Tuning a nanobody against a Chloroflexota response regulator domain

The target was a response regulatory domain-containing protein from Chloroflexota, possibly just one domain of it.

Target sequence: MVDTTKSQPIILIVEDTIDFAEMTMRILERIGIHAFHTMTAPEAIDFIGQQCPDLILLDLNLPGQSGWEVLKHLNDSHIDRHVPVIVTSAYSDSANRLVGKLQNVYKYMIKPFPPQDLMQTVREVLNLEEA

Starting nanobody: QVQLVESGGGLVQAGGSLRLSCAASGFTSRPFYMAWYRQAPGKEREWVAAILLPGGQTKYADSVKGRFTISRDNAKNTVYLQMNSLKPEDTAVYYCYVFSDYDYWGQGTQVTVSA

Modelled complex:
């Protein structure tokens, strides 16, 4: 089939640092994806309620540990499907290793990560063809 | 035309120091990420250190942590790698890498550390 009308994946970036969000959006543009961005956990939760994302890129370093509220919402919500999460953080300590074992979390990435590592991880989790 | 020009390589005795520079020019999109990679003869290119340009966050490979420092001069679009306590295993061609709208690589600068 040569139908080109399929929808783009819905990717949500949850990141309170505008410069990190801009970099992440540029990285995703290299693989043909235009992501949505929210700065706070309440905004992210509102977005999820309006449109179920195919993937969430979640910064755990949101103020007040509110990144955990997004993960809790995904676990508690009435969403019909599993939403994979790539967690990003500036920290690599043992508590952060436990985050990587949560069932929604596909991968834990420590900032700054090579842009190619994010491209590869997103292609893998969304089962996209190599460009 | 984007250009990355590395400098500061050379021959140094173990325990010595070198400072690499990478001058970046010709970008139409703001650089976000600058890094140093290195490649020893017969080995794959490996990541060494990175800096995010707007926020200045840094990260280092375990093999260089505590000895190498990455820094930048945003006014000149230049990134530096200060290499202290050099070891023979640091011998490699060091490459500058910049991400903006694309991946850009420099031509490399040789660092040789003698025992």
């Amino acid at each position: 089939m040569v139908d080109t009308t399929k929808s783009q994946p819905i990717i949500l970036i949850v990141e309170d640092t505008i410069d990190f969000a801009e970099m992440t959006m540029r990285i995703l543009e290299r693989i043909g994806i235009h992501a949505f961005h929210t700065m706070t956990a309440p905004e992210a939760i509102d977005f999820i309620g309006q449109q179920c994302p195919d993937l969430i890129l979640l910064d755990l370093n949101l103020p007040g540990q509110s990144g955990w509220e997004v993960l809790k919402h995904l676990n508690d919500s009435h969403i019909d499907r599993h939403v994979p999460v790539i967690v990003t953080s500036a920290y690599s300590d043992s508590a952060n290793r436990l985050v990587g074992k949560l069932q929604n979390v596909y991968k834990y990435m420590i900032k700054p990560f090579p842009p190619q590592d994010l491209m590869q991880t997103v292609r893998e989790v969304l089962n996209l063809e190599e460009a | 035309q984007v250009q990355l020009v590395e400098s500061g390589g050379g021959l140094v005795q173990a325990g010595g120091s070198l400072r690499l520079s990478c001058a970046a020019s010709g970008f139409t999109s703001r650089p976000f990420y600058m890094a140093w990679y290195r490649q020893a003869p017969g080995k794959e290119r490996e990541w060494v250190a990175a800096i995010l340009l707007p926020g200045g966050q840094t990260k280092y490979a375990d093999s260089v942590k505590g000895r190498f420092t990455i820094s930048r001069d945003n006014a000149k679009n230049t990134v530096y790698l200060q290499m202290n306590s050099l070891k023979p295993e640091d011998t490699a061609v060091y490459y500058c890498y910049v991400f903006s709208d694309y991946d850009y690589w420099g031509q490399g600068t040789q660092v040789t550390v003698s025992a």

The site combined a helical stretch of the target from Asp19 to Arg30 with Ala90, the proline-rich segment from Ile110 to Gln116, and Met119. Numbering is sequential along each chain, not an antibody scheme. The structures were computed and every binding outcome was inferred from them, with nothing measured.

Each variant was built on the best design so far, the incumbent, and compared with it. Mutations are always in the binder.

1. Pro54Arg + Gln57Trp was predicted to come out behind the starting design. In CDR2, Pro54 had rested against target Asp19, while Gln57 grazed target Lys111 and Pro112. Arginine might have paired with the aspartate, but the variant had no reliable placement. Lost loop rigidity or added bulk could have been responsible.

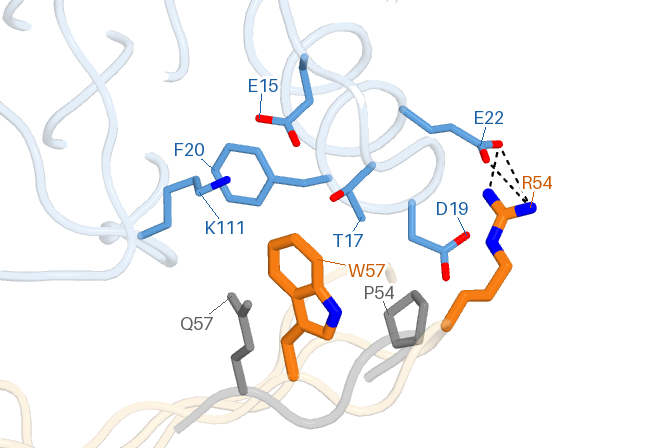
Pro54Arg + Gln57Trp near target Asp19, Phe20 and Lys111, with old side chains in gray, new ones in orange and target residues in blue. Each close-up shows one of several predicted models, with close polar atoms joined by dashes; the text goes by what most predictions agree on, which may be fewer bonds.

2. For Ala50Ile, the computed verdict was destabilizing for binding. This CDR2 alanine had only brushed target Pro112, and with isoleucine the complex became uncertain. What looked like a gap to fill may have been too tight for a branched side chain.

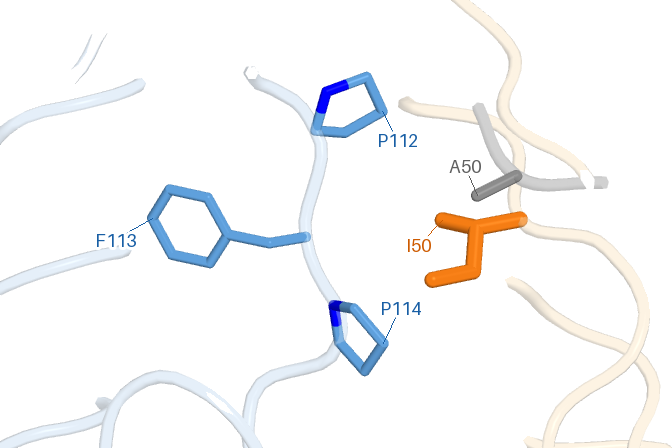
Ala50Ile beside target Pro112, Phe113 and Pro114.

3. Introduced into the incumbent, Phe32Tyr produced a predicted gain in binding. The CDR1 phenylalanine had lain against target Glu22, Met23 and Arg26. Tyrosine gave up Arg26 but kept the others and hydrogen-bonded to Glu22, while binder Tyr97 gained contact with target Gln116. A hydroxyl that could serve the acid without sacrificing the ring probably explained the gain. This became the incumbent.

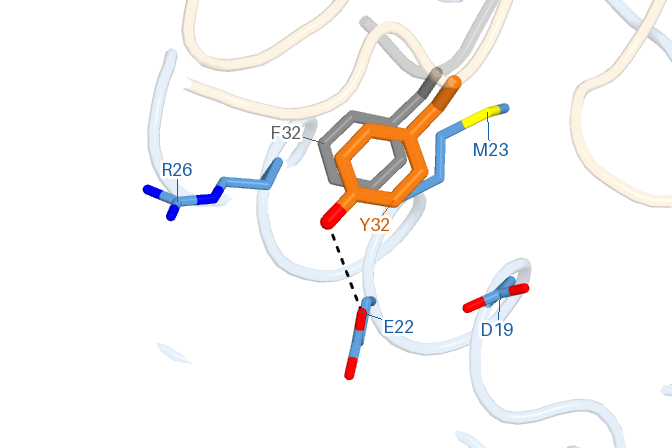
Phe32Tyr with target Asp19, Glu22, Met23 and Arg26.

4. Phe99Gly was modelled as strongly unfavorable. From CDR3, Phe99 had bridged both halves of the site, touching target Met23, Arg26, Ile27, Arg30 and Pro115. Glycine left no dependable pose, which suggested that the ring anchored the interface on these hydrophobic residues and the greasy stems of the arginines.

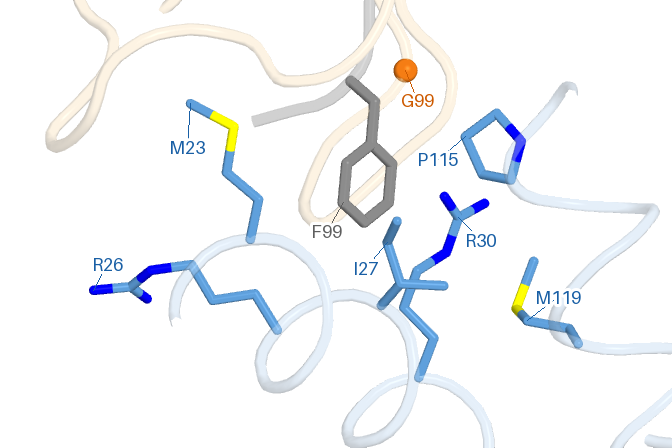
Phe99Gly among target Met23, Arg26, Ile27, Arg30 and Pro115.

5. Tyr33Phe + Phe99Trp was expected to finish far behind the incumbent. Tyr33, in CDR1, had covered target Met23 and the run from Pro112 to Pro115, sharing part of that surface with Phe99. Both positions stayed aromatic, yet no convincing complex emerged. The missing hydroxyl and the larger ring could not be judged separately.

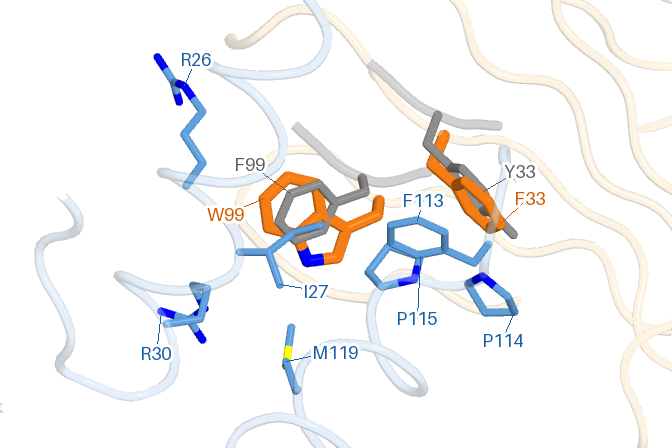
Tyr33Phe + Phe99Trp with target Arg26, Ile27, Arg30 and Phe113 to Pro115.

6. The prediction for Tyr32Gly + Gln57His was heavily destabilizing for binding. Glycine removed the ring and hydroxyl that had engaged target Glu22 and Met23. In the incumbent, Gln57 had hydrogen-bonded to the backbone of target Ala90 and Lys111 and touched Pro112. The variant's placement was unresolved, and either mutation could have contributed.

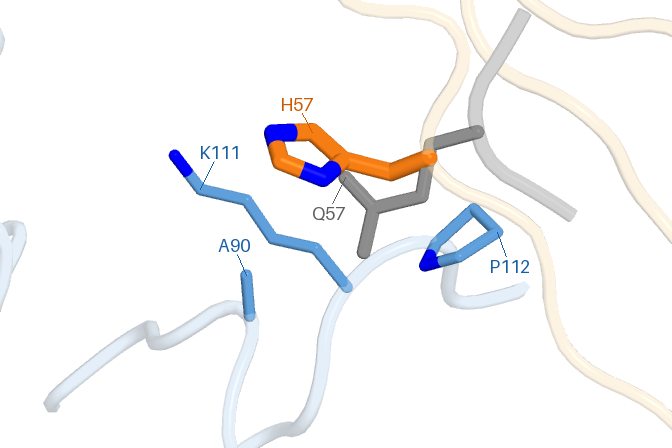
Gln57His next to target Ala90, Lys111 and Pro112.

7. Pro54Gly + Tyr97Arg produced a large loss in predicted binding. Pro54 had met target Asp19, and Tyr97 in CDR3 had leaned on target Pro115 and Gln116, hydrogen-bonding to the latter. No clear pose remained. The pair plausibly loosened CDR2 while putting a charge where a flat ring had suited proline.

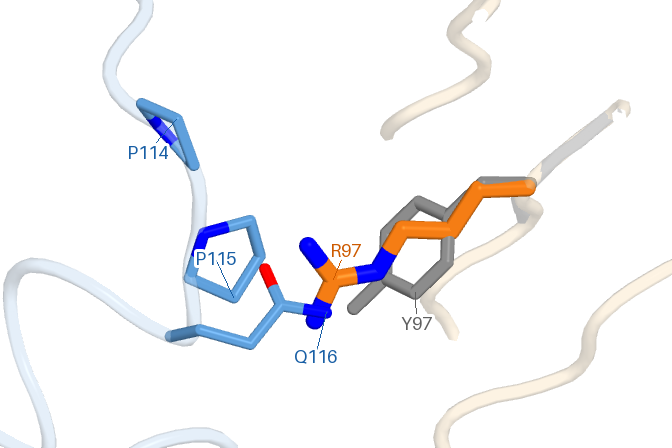
Tyr97Arg, overlaid on the earlier design's pose, with target Pro114, Pro115 and Gln116.

8. Tyr32Ser came out unfavorable in the modelling. Serine kept a hydroxyl, but was probably too short to reach target Glu22 or cover Met23 as tyrosine had, and the docking became doubtful. Since phenylalanine had also supported a complex, the ring seemed to be the foundation and the hydrogen bond a bonus.

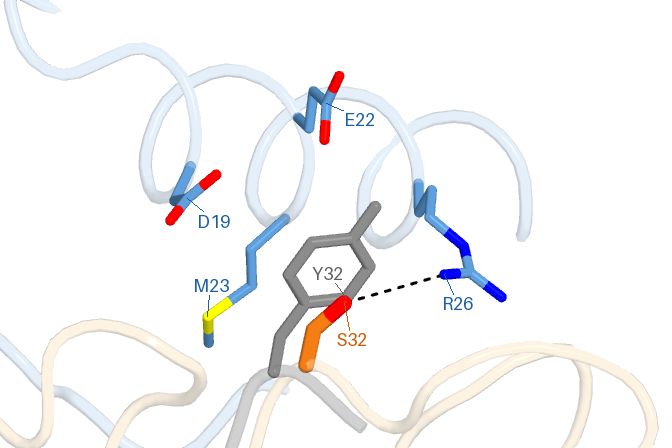
Tyr32Ser facing target Asp19, Glu22, Met23 and Arg26.

9. Tyr33Leu was predicted to trail the incumbent by a wide margin. With leucine replacing the ring that had spanned target Met23 and Pro112 to Pro115, the binder found no settled position. Hydrophobicity alone was apparently insufficient. Aromatic faces stack well on prolines, though the hydroxyl may also have mattered, as both replacements tried here lacked it.

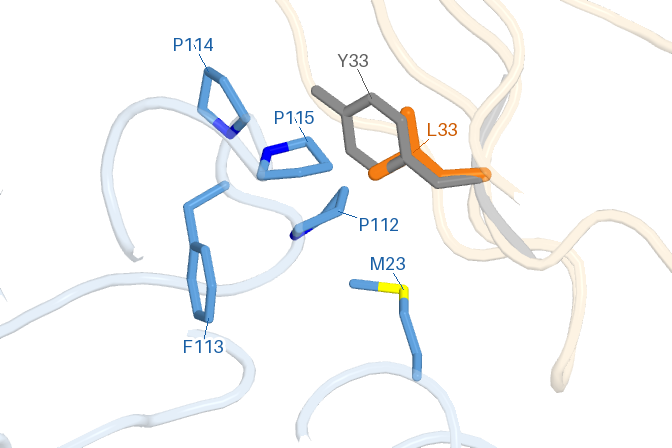
Tyr33Leu, laid onto the earlier design's pose, with target Met23 and Pro112 to Pro115.

10. For Gln57Leu + Asp103Glu, the computed verdict was stabilizing for binding. Leu57 traded glutamine's backbone hydrogen bonds for nonpolar contact with target Ala90, Lys111 and Pro112. In CDR3, Asp103 had formed a salt bridge with target Arg30, whereas Glu103 hydrogen-bonded to target Gln116, and binder Tyr97 lost its own bond to that residue. Better burial at position 57 may have outweighed the polar losses, but neither mutation was tested alone. Both were carried forward.

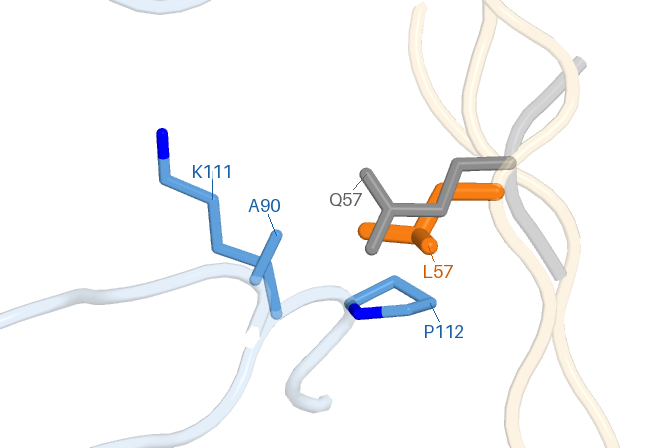
Gln57Leu against target Ala90, Lys111 and Pro112.

11. Added to the new incumbent, Lys59Trp + Phe99His caused a steep drop in predicted binding. Lys59 in CDR2 had touched target Pro112, and Phe99 had occupied the patch around target Ile27. No trustworthy pose was found. Histidine may have been too polar for that patch, or tryptophan too bulky beside the proline.

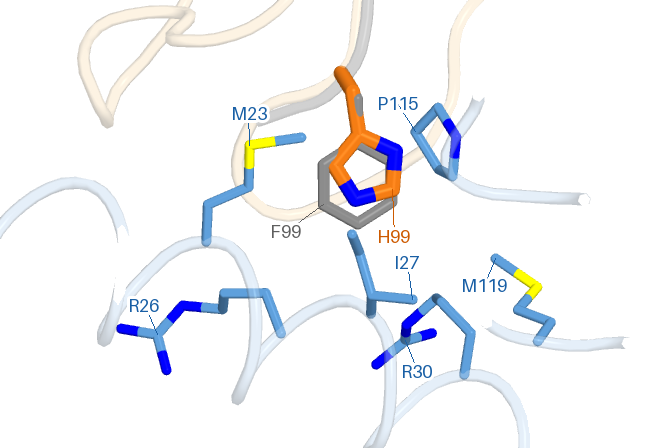
Phe99His, placed on the earlier design's pose, with target Met23, Arg26, Ile27, Arg30 and Pro115.

12. Pro31Ile + Gly55Asn was modelled as favorable. Neither position, in CDR1 and CDR2 respectively, made lasting contact with the target before or after. Elsewhere, binder Asp101 gained a backbone hydrogen bond to target Arg30. An indirect change in loop shape was possible, but the contacts did not establish a cause. This variant took over as incumbent.

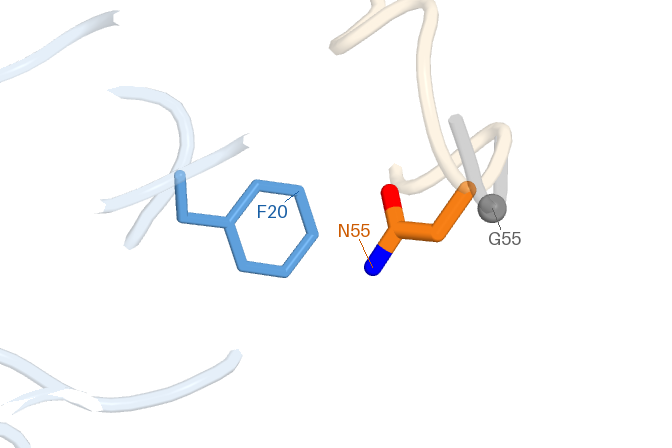
Gly55Asn shown with target Phe20.

13. Leu57Phe + Tyr97Arg was expected to land well behind the incumbent. Leu57 had fitted against target Ala90, Lys111 and Pro112, and Tyr97 against Pro115. The variant could not be placed reliably. Tyr97Arg had now appeared in two poor variants, casting suspicion on it without clearing the larger phenylalanine.

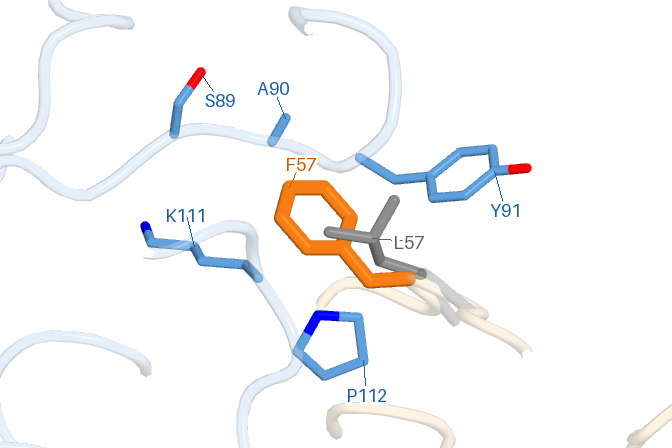
Leu57Phe, superimposed on the earlier design's pose, with target Ala90, Tyr91, Lys111 and Pro112.

14. Asn55Val + Ser100Tyr was predicted to be sharply destabilizing for binding. Position 55 stayed clear of the target, and Tyr100 in CDR3 merely skimmed target Arg26, as serine had. The losses lay elsewhere: binder Arg30 lost its salt bridge to target Glu22, Tyr32 its packing against Glu22, and Phe99 its contact with target Met23. The loops may have shifted on the helix, though which mutation moved them was unclear.

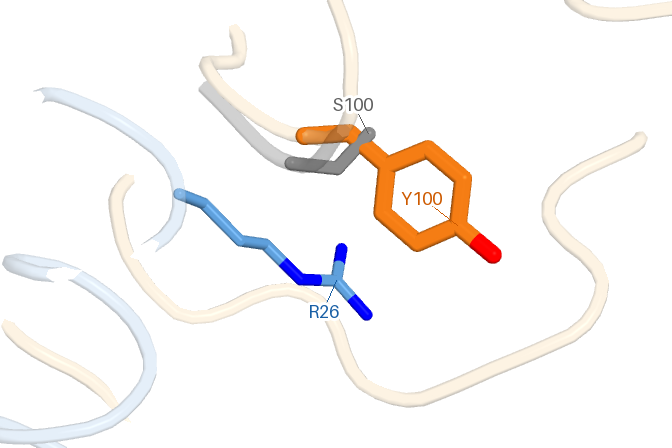
Ser100Tyr alongside target Arg26.

15. Thr58Gln + Phe99Ser brought a large predicted loss in binding. Thr58 in CDR2 had made only glancing contact with target Pro112, whereas Phe99 had reached from the helix to target Pro115. The pose became uncertain. Given the result with glycine, losing the ring was the likelier cause.

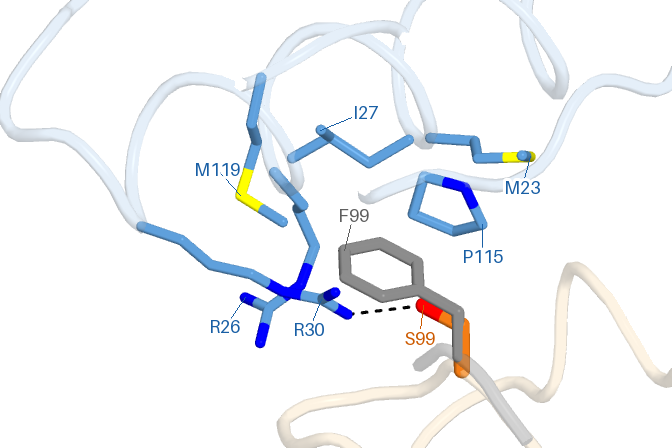
Phe99Ser with target Met23, Arg26, Ile27, Arg30 and Pro115.

16. Tyr32Gly + Lys59Tyr was computed to be very unfavorable. Besides stripping the ring from target Glu22 and Met23, it replaced a lysine that by now hydrogen-bonded to the backbone of target Ile110 and lay along Ile110 and Pro112. No credible complex resulted. Shrinking position 32 had already hurt on its own, so the share due to Tyr59 stayed unknown.

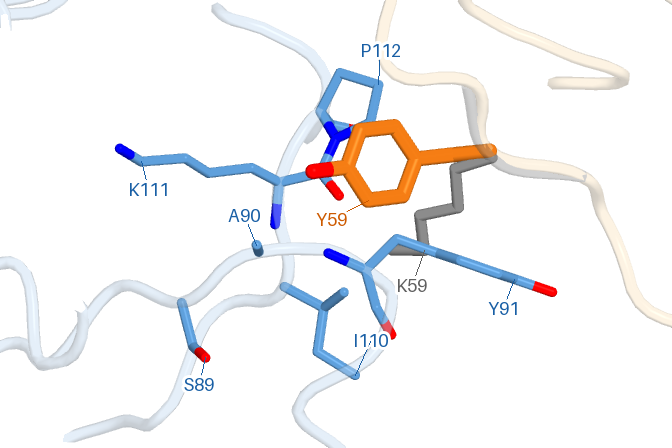
Lys59Tyr, overlaid on the earlier design's pose, with target Ala90, Ile110, Lys111 and Pro112.

17. Tyr97Trp was predicted to come out far behind the incumbent. Tyrosine had sat against target Pro115, and tryptophan left the binding mode unresolved. Being aromatic was apparently not enough, and the position may have needed tyrosine's particular size and shape.

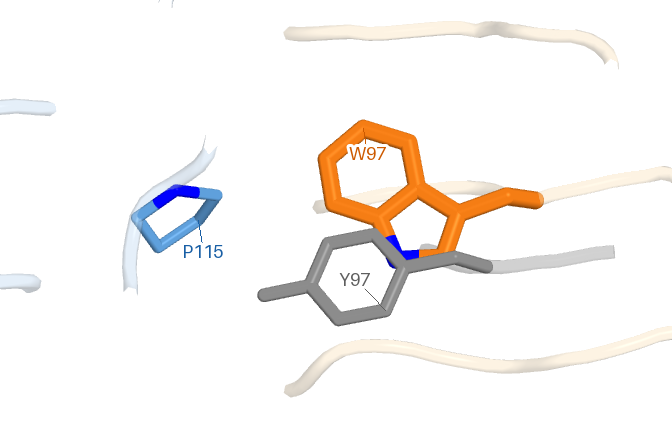
Tyr97Trp beside target Pro115.

The best design was variant 12, carrying Pro31Ile + Phe32Tyr + Gly55Asn + Gln57Leu + Asp103Glu. It was predicted to bind far better than the start, with a confidently modelled interface in which Glu103 now lay against target Met119.

Final sequence: QVQLVESGGGLVQAGGSLRLSCAASGFTSRIYYMAWYRQAPGKEREWVAAILLPNGLTKYADSVKGRFTISRDNAKNTVYLQMNSLKPEDTAVYYCYVFSDYEYWGQGTQVTVSA

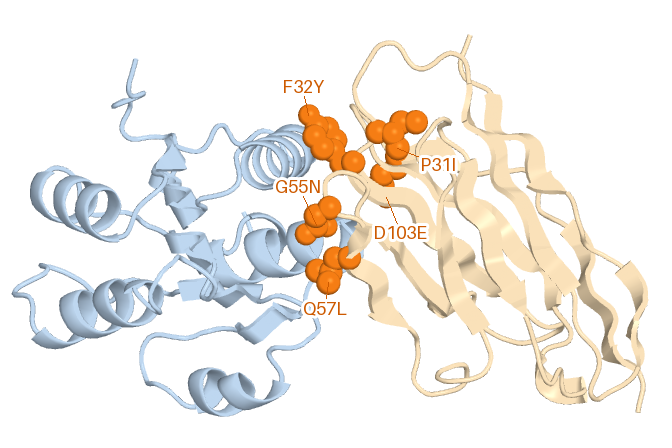
The final complex, with the target in pale blue, the binder in pale orange and side chains that differ from the start as orange spheres.

For this target, the predictions favored an aromatic core on the binder: Phe99 over target Met23, Ile27 and Pro115, Tyr33 along the proline-rich segment, Tyr97 on Pro115, and Tyr32 offering both a ring and a hydrogen bond to Glu22. Around it, binder Arg30 paired with target Asp19 and Glu22, Trp47 met Pro114, Leu52 covered Phe20 and Met23, and Tyr102 lay against target Arg30, though none of these was varied. Leu57 near target Ala90 and Lys59 near Ile110 also belonged to the favored design, on evidence from paired mutations only. The predictions argued against shrinking positions 32, 33 or 99, against enlarging Ala50 or Tyr97, and against assuming that residues with little target contact were free to change.